Interviewer: The target is an FeS cluster biogenesis domain-containing protein from bacteria.

Target sequence: MQTPTVKISKKAKAFIEEKKITDATFDLQELDVAGCCVGVAKEIQTVYRAPADASGYRYFHVDGFHIFVSRKIRILGPLTLTTEGLLWPKRLILDGATVPI

Starting binder: DEEEIKEVRKAMEQQFLVLAILAKRYFNRRYFRRRFRRYARQYRRYYRRRGIPFNARYYYNKYFKKFFQ

Predicted structure:
């Protein structure tokens, strides 16, 4: 399958320019969910730097912005970089990606 | 692909369960309700592209309603 492109939303473009960010890495973060039958919970973490070792990541370059997506992240469909954060610290998110089982 | 759809459903249900547990643990109804809506929107698009019905309110009621009333 050909690697899909990532669209950068107006919100994400504004955020990138305001914060002067050139890179974003989307990784899995394990959360401690004590006493739960689910075991280890996972969420997608955003870090604003290139990974030290890129081999575990899908890479996208769009309009001078470098995007690294962990190969462990499940891609549901077309990817769009946008923001979330009216009620918490604003951050880039990747719409179209979700956690694995 | 039938196997892919089965895997996505498992991941989605686990994700919603985890969000419900975190909502209870951290007592932040507003934050976790918005996280649920964001993920539900992603899954709604996924299932719509494949012609599969998706009912976000069913999952909200199943995992979250009693924590957000």
């Amino acid at each position: 399958m050909q690697t899909p492109t990532v669209k950068i939303s107006k919100k994400a473009k504004a955020f990138i320019e305001e914060k002067k960010i050139t890179d974003a890495t989307f990784d899995l973060q394990e959360l401690d969910v004590a006493g739960c039958c689910v075991g280890v919970a996972k969420e997608i973490q955003t870090v604003y730097r290139a990974p030290a070792d890129a081999s575990g990541y899908r890479y996208f370059h769009v309009d001078g912005f470098h995007i690294f997506v962990s190969r462990k992240i499940r891609i549901l469909g077309p990817l769009t970089l946008t923001t979330e954060g009216l009620l918490w610290p604003k951050r880039l998110i990747l719409d179209g990606a979700t956690v694995p089982i | 692909d039938e196997e892919e759809i089965k895997e996505v459903r498992k991941a989605m249900e686990q994700q919603f369960l985890v969000l419900a547990i975190l909502a209870k643990r951290y007592f932040n109804r507003r934050y976790f309700r918005r996280r649920f809506r964001r993920y539900a929107r992603q899954y709604r698009r996924y299932y719509r592209r494949r012609g599969i019905p998706f009912n976000a309110r069913y999952y909200y009621n199943k995992y979250f309603k009693k924590f957000f009333q």

Designer: The structures and binding changes all come from computational modelling, not measurement.

Interviewer: Binder Val18, Arg34 and Tyr43 contact target Ala41, Leu86/Leu87 and Leu76/Thr98 respectively, while Arg25 grazes Val33 and Ala34. Is predicted binding improved by V18Y/R25W/R34L/Y43H?

Designer: It appears not; it worsens. No reliable pose emerges, so the blame cannot be placed.

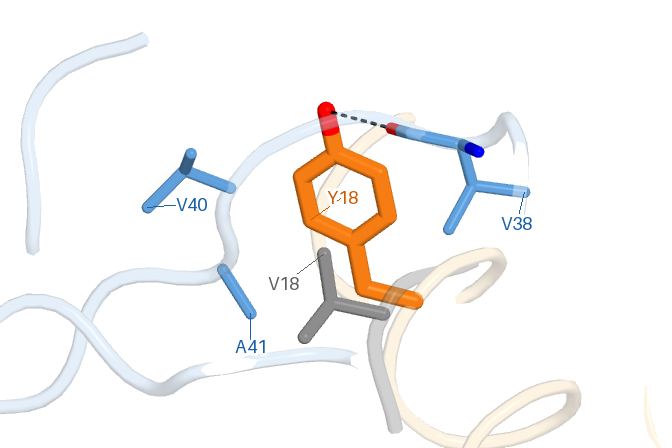
V18Y beside target Val38, Val40 and Ala41, with the old side chain gray, the new orange and the target blue. Each close-up shows one of several predicted models, with close polar atoms joined by dashes; a bond that most other predictions lack is treated as absent in the text.

Interviewer: Binder Glu7 brushes target Arg74 and Ile101, and Gln42 hydrogen-bonds to Asp95. Is E7A/Q42Y expected to outperform the starting design?

Designer: No, it underperforms, and its placement is uncertain. Losing either polar side chain might matter.

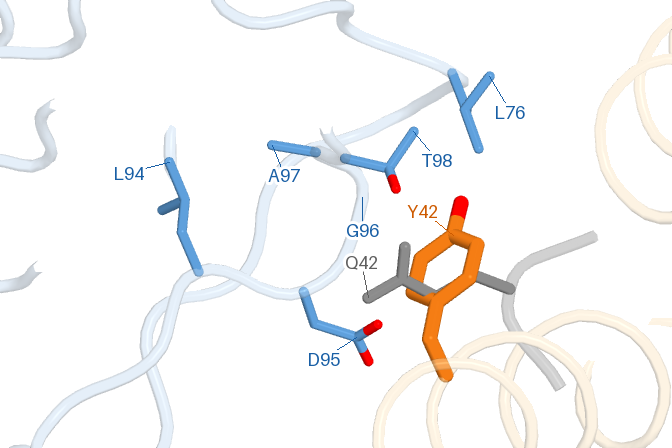
Q42Y near target Leu76, Asp95 and Gly96.

Interviewer: Binder Gln15 hydrogen-bonds to target Thr98 and lies against Val99. Your verdict on E7I/Q15K/Q42S/Y43M, which also revisits three earlier positions?

Designer: A predicted hindrance, without a trustworthy pose. Both of the binder's hydrogen-bonding partners for Thr98 change, which may contribute.

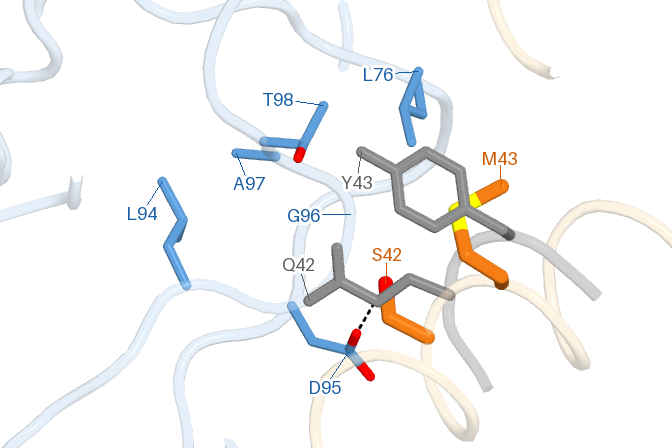
Q42S/Y43M around target Leu76, Asp95 and Thr98.

Interviewer: Binder Leu22 rests on target Val33, and Tyr31 on Trp88. Does L22K/Y31F improve modelled binding?

Designer: It appears so, greatly, and this becomes the working design. Lys22 forms a salt bridge with target Glu43, while Phe31 has no lasting contact. Binder Gln42 gains a hydrogen bond to the Gly96 backbone, though Val18 leaves Ala41. The charge pairing is a plausible cause, but neither substitution is tested alone.

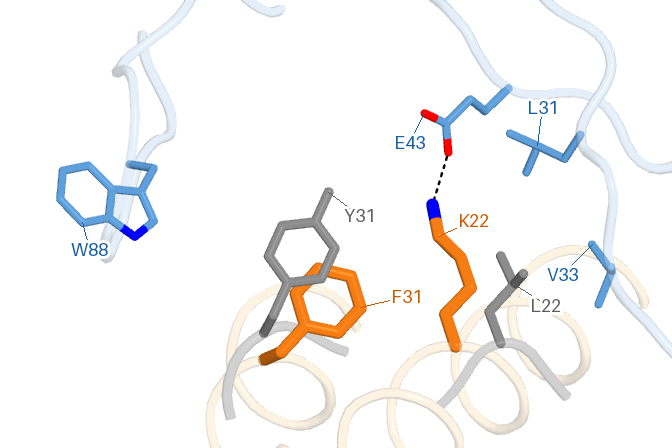
L22K/Y31F with target Val33, Glu43 and Trp88.

Interviewer: Binder Ile21 touches target Val33 and Cys36. Arg38 lies against Ile93 and salt-bridges Glu84, close to positive Arg91. Does I21L/R38D beat the working design in the predictions?

Designer: No, it falls short. Leu21 only skims Val33, and Asp38 hydrogen-bonds to the target's Gly85 backbone. Escaping Arg91's like charge perhaps fails to repay the lost salt bridge and packing.

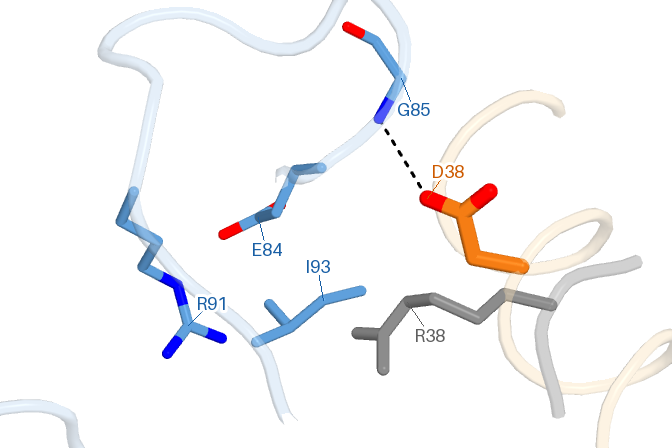
R38D among target Glu84, Gly85, Arg91 and Ile93.

Interviewer: Binder Gln15 still contacts target Thr98 and Val99. Is Q15H a help, a hindrance or neither?

Designer: A large predicted hindrance, leaving no dependable pose. Histidine can hydrogen-bond too, but its rigid ring probably cannot reproduce the reach and geometry of glutamine's amide.

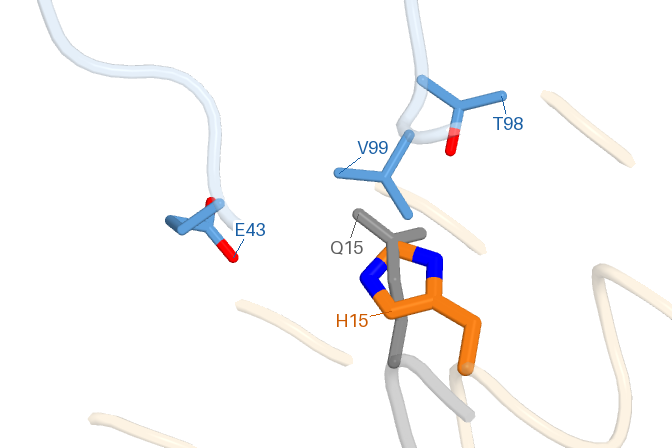
Q15H near target Glu43, Thr98 and Val99.

Interviewer: Binder Gln14 only grazes target Val40, Ala41 and Pro100. Is the binder improved by Q14H?

Designer: It appears not; predicted binding hardly changes, so glutamine stays. His14 lies against Ala41 and hydrogen-bonds to the target's Lys42 backbone. Binder Ile21 loses Val33, however, so gains and losses may cancel.

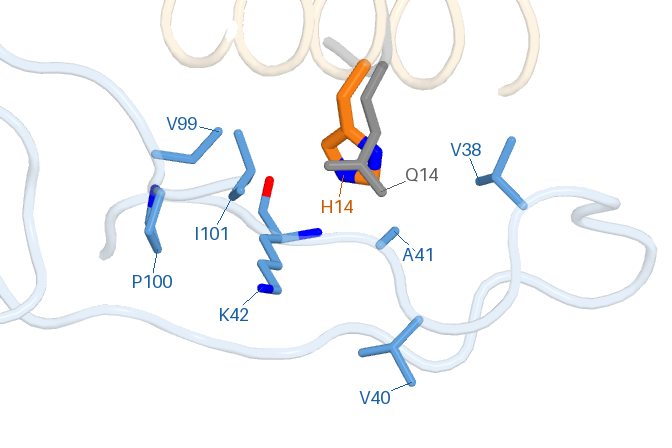
Q14H beside target Ala41, Lys42 and Pro100.

Interviewer: Binder Glu4 brushes target Arg74, Lys10 rests on Ile101, and Gln42 touches Asp95 and hydrogen-bonds to the Gly96 and Ala97 backbone. Would E4Q/K10N/Q14H/Q42W be expected to outperform the working design?

Designer: No, it does far worse, with no convincing pose. Q14H alone is harmless, so suspicion falls on the others. Tryptophan may be too bulky for that target loop.

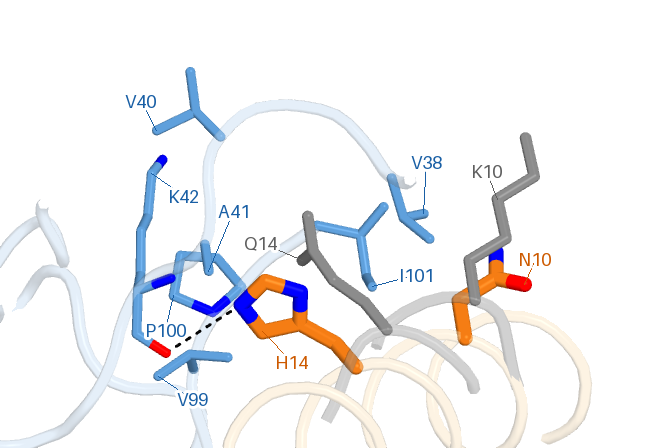
Q14H and K10N near target Ala41, Lys42 and Ile101.

Interviewer: Binder Ala11 touches target Ile101, while Tyr43 lies on Leu76 and hydrogen-bonds to Thr98. What is your verdict on A11S/Y43F?

Designer: A hindrance, by prediction. Ser11 adds hydrogen bonds to Thr98 and the Val99 backbone. Phe43 sits against Leu76 and Thr98 but lacks tyrosine's hydroxyl, and that lost bond may outweigh serine's additions.

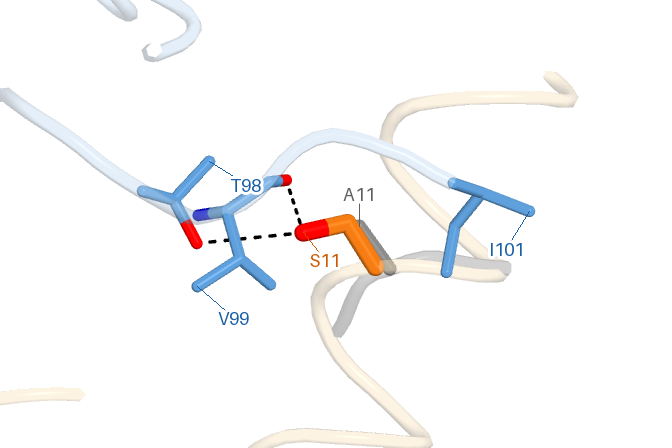
A11S with target Thr98, Val99 and Ile101.

Interviewer: With binder Tyr43 back against target Leu76 and Thr98, does Y43S improve predicted binding?

Designer: It appears not; binding worsens sharply and the pose becomes unreliable. Serine has a hydroxyl, but presumably needs the ring both to deliver it to Thr98 and to cover Leu76.

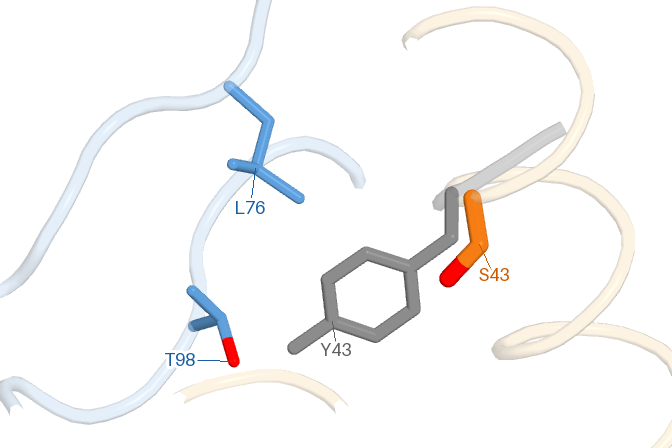
Y43S beside target Leu76 and Thr98.

Interviewer: Binder Ala11 again starts against target Ile101. Does A11S alone outperform the working design?

Designer: It does in the model, and is carried forward. Ser11 nestles against target Val99 and hydrogen-bonds to its backbone, while binder Gln14 gains a bond to the Lys42 backbone. A small hydroxyl seems to suit this spot, which also implicates Y43F in the earlier pair's decline.

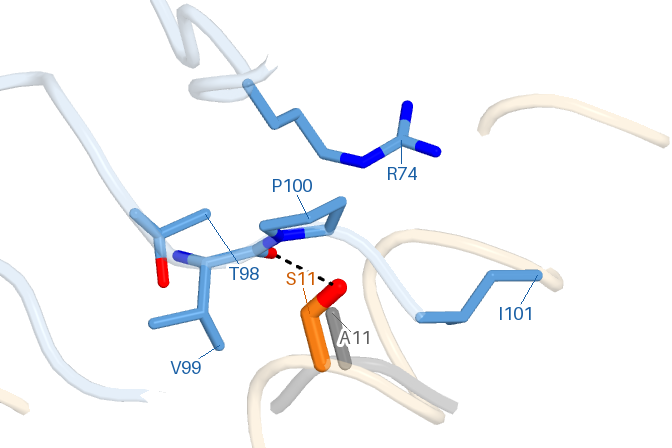
A11S near target Val99, Pro100 and Ile101.

Interviewer: Binder Arg25 lightly touches target Asp32, Val33 and Ala34, and Tyr43 keeps its Leu76 and Thr98 contacts. Does R25K/Y43F help or hinder?

Designer: It is predicted to hinder greatly. Lys25 finds no stable partner, and Phe43 again packs without a hydrogen bond. Binder Ser11 also loses its packing against Val99, and Gln14 its backbone bond. The missing hydroxyl is a repeat suspect, though R25K may contribute.

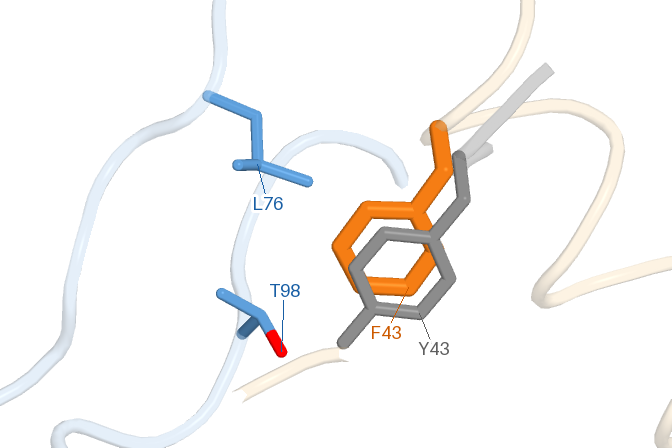
Y43F with target Leu76 and Thr98.

Interviewer: Binder Tyr26 leans on target Trp88. Is modelled binding improved by Y26R?

Designer: It appears not; it stays about level, so tyrosine remains. Arg26 holds no consistent contact, suggesting that this packing against Trp88 contributes little.

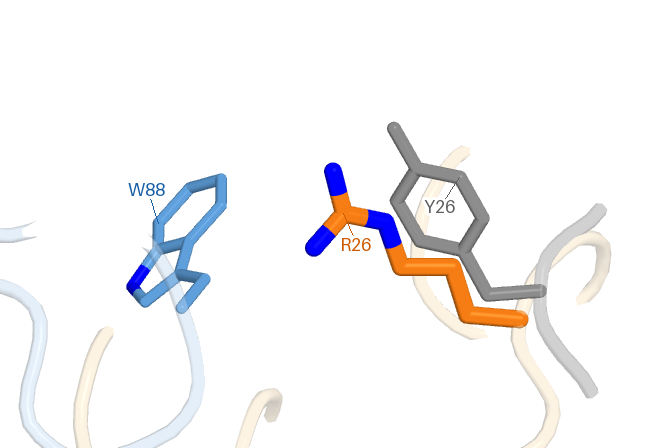
Y26R beside target Trp88.

Interviewer: Binder Glu7 now salt-bridges target Arg74 and touches Ile101, while Leu17 has no regular partner. Should we expect E7Q/L17M/R25F/Y43I, which also alters the Val33 and Thr98 contacts, to outperform the working design?

Designer: No, it is predicted to do much worse, with no settled pose. Removing Glu7's charge and Tyr43's hydroxyl-bearing ring could each hurt.

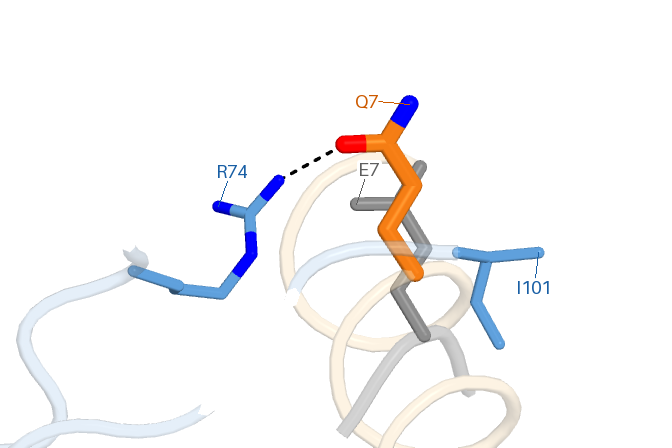
E7Q near target Arg74 and Ile101.

Interviewer: Binder Lys22 salt-bridges target Glu43, and Arg35 pairs with Glu84 near Arg91. Gln15 still bonds to Thr98, and Arg25 skims Val33. Your verdict on Q15M/K22L/R25K/R35Q?

Designer: A severe predicted hindrance, with uncertain placement. The side chains behind two salt bridges and a hydrogen bond go together, so their costs cannot be separated.

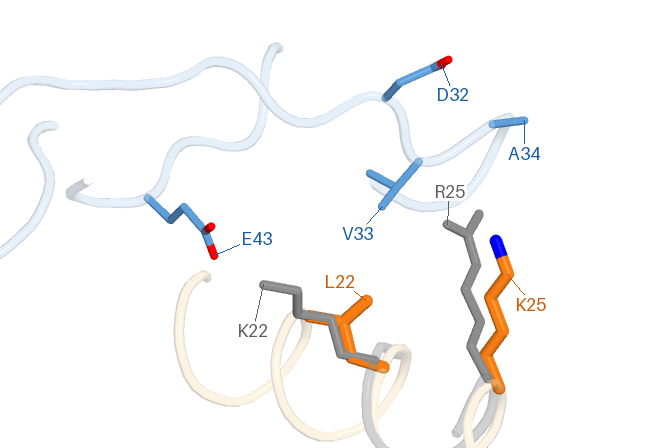
K22L and R25K, overlaid on the earlier design's pose, with target Asp32, Val33, Ala34 and Glu43.

Interviewer: Binder Gln14 hydrogen-bonds to the target's Lys42 backbone, Tyr26 touches Trp88, and Arg29 has no fixed partner. Gln42 meets Leu76 and bonds to the Gly96 and Ala97 backbone. Does Q14H/Y26R/R29K/Q42M improve predicted binding?

Designer: It appears so, and all four are kept. His14 retains the backbone bond and adds packing against Ala41 and Ile101. Met42 lies along Leu76, Gly96 and Ala97, while Arg26 and Lys29 make no sustained contact. Binder Val18 also settles onto Ala41. Q14H and Y26R were each neutral earlier, so methionine's flexible, nonpolar chain is a candidate explanation, but nothing isolates it.

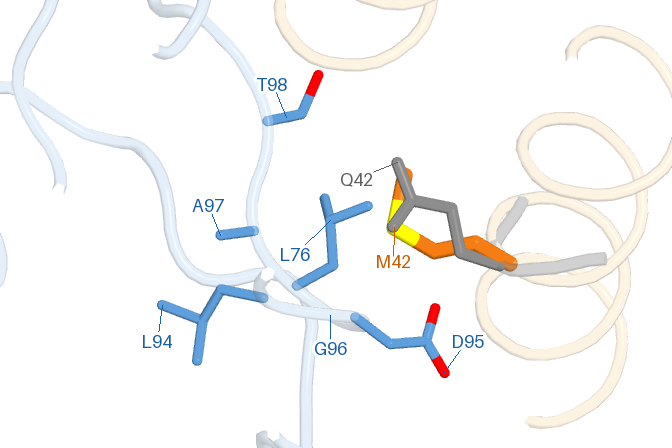
Q42M against target Leu76, Gly96 and Ala97.

Interviewer: Which design comes out best overall?

Designer: That one, carrying A11S/Q14H/L22K/Y26R/R29K/Y31F/Q42M. It is predicted to bind far better than the starting design, with a confidently modelled interface.

Final binder: DEEEIKEVRKSMEHQFLVLAIKAKRRFNKRFFRRRFRRYARMYRRYYRRRGIPFNARYYYNKYFKKFFQ

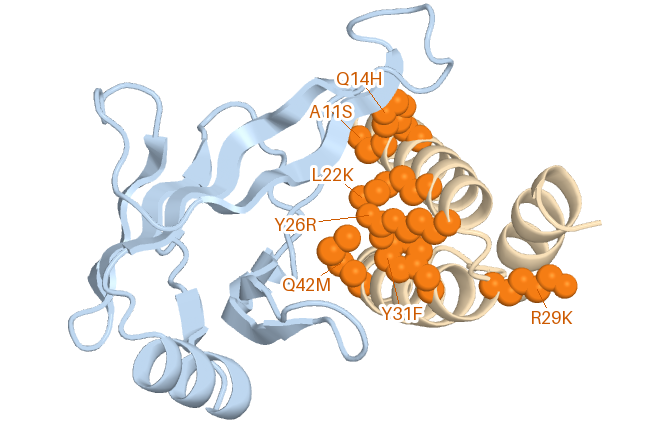
The whole final complex, with the target pale blue, the binder pale orange and side chains differing from the start as orange spheres.

Interviewer: So what does this target want from a binder?

Designer: The predictions favor precise hydrogen bonding around target Thr98 and Val99. That means a small hydroxyl at binder position 11, glutamine at 15, and tyrosine at 43, whose ring also covers Leu76.

They also favor matching charges. Binder Lys22 meets target Glu43, Arg35 and Arg38 meet Glu84, Arg45 meets Asp95, and Glu7 meets Arg74, though none of these pairings is tested alone.

Nonpolar packing completes the modelled interface. Binder Val8, Met42 and Tyr46 gather around target Leu76, while Val18 covers Ala41 and Ile21 covers Val33. Position 14 accepts glutamine or histidine, and contact with target Trp88 looks dispensable.

The predictions argue most clearly against replacing binder Gln15 or Tyr43, even with similar residues. More tentatively, they discourage aromatic bulk or serine at position 42, and removing the charges that face the target's glutamates.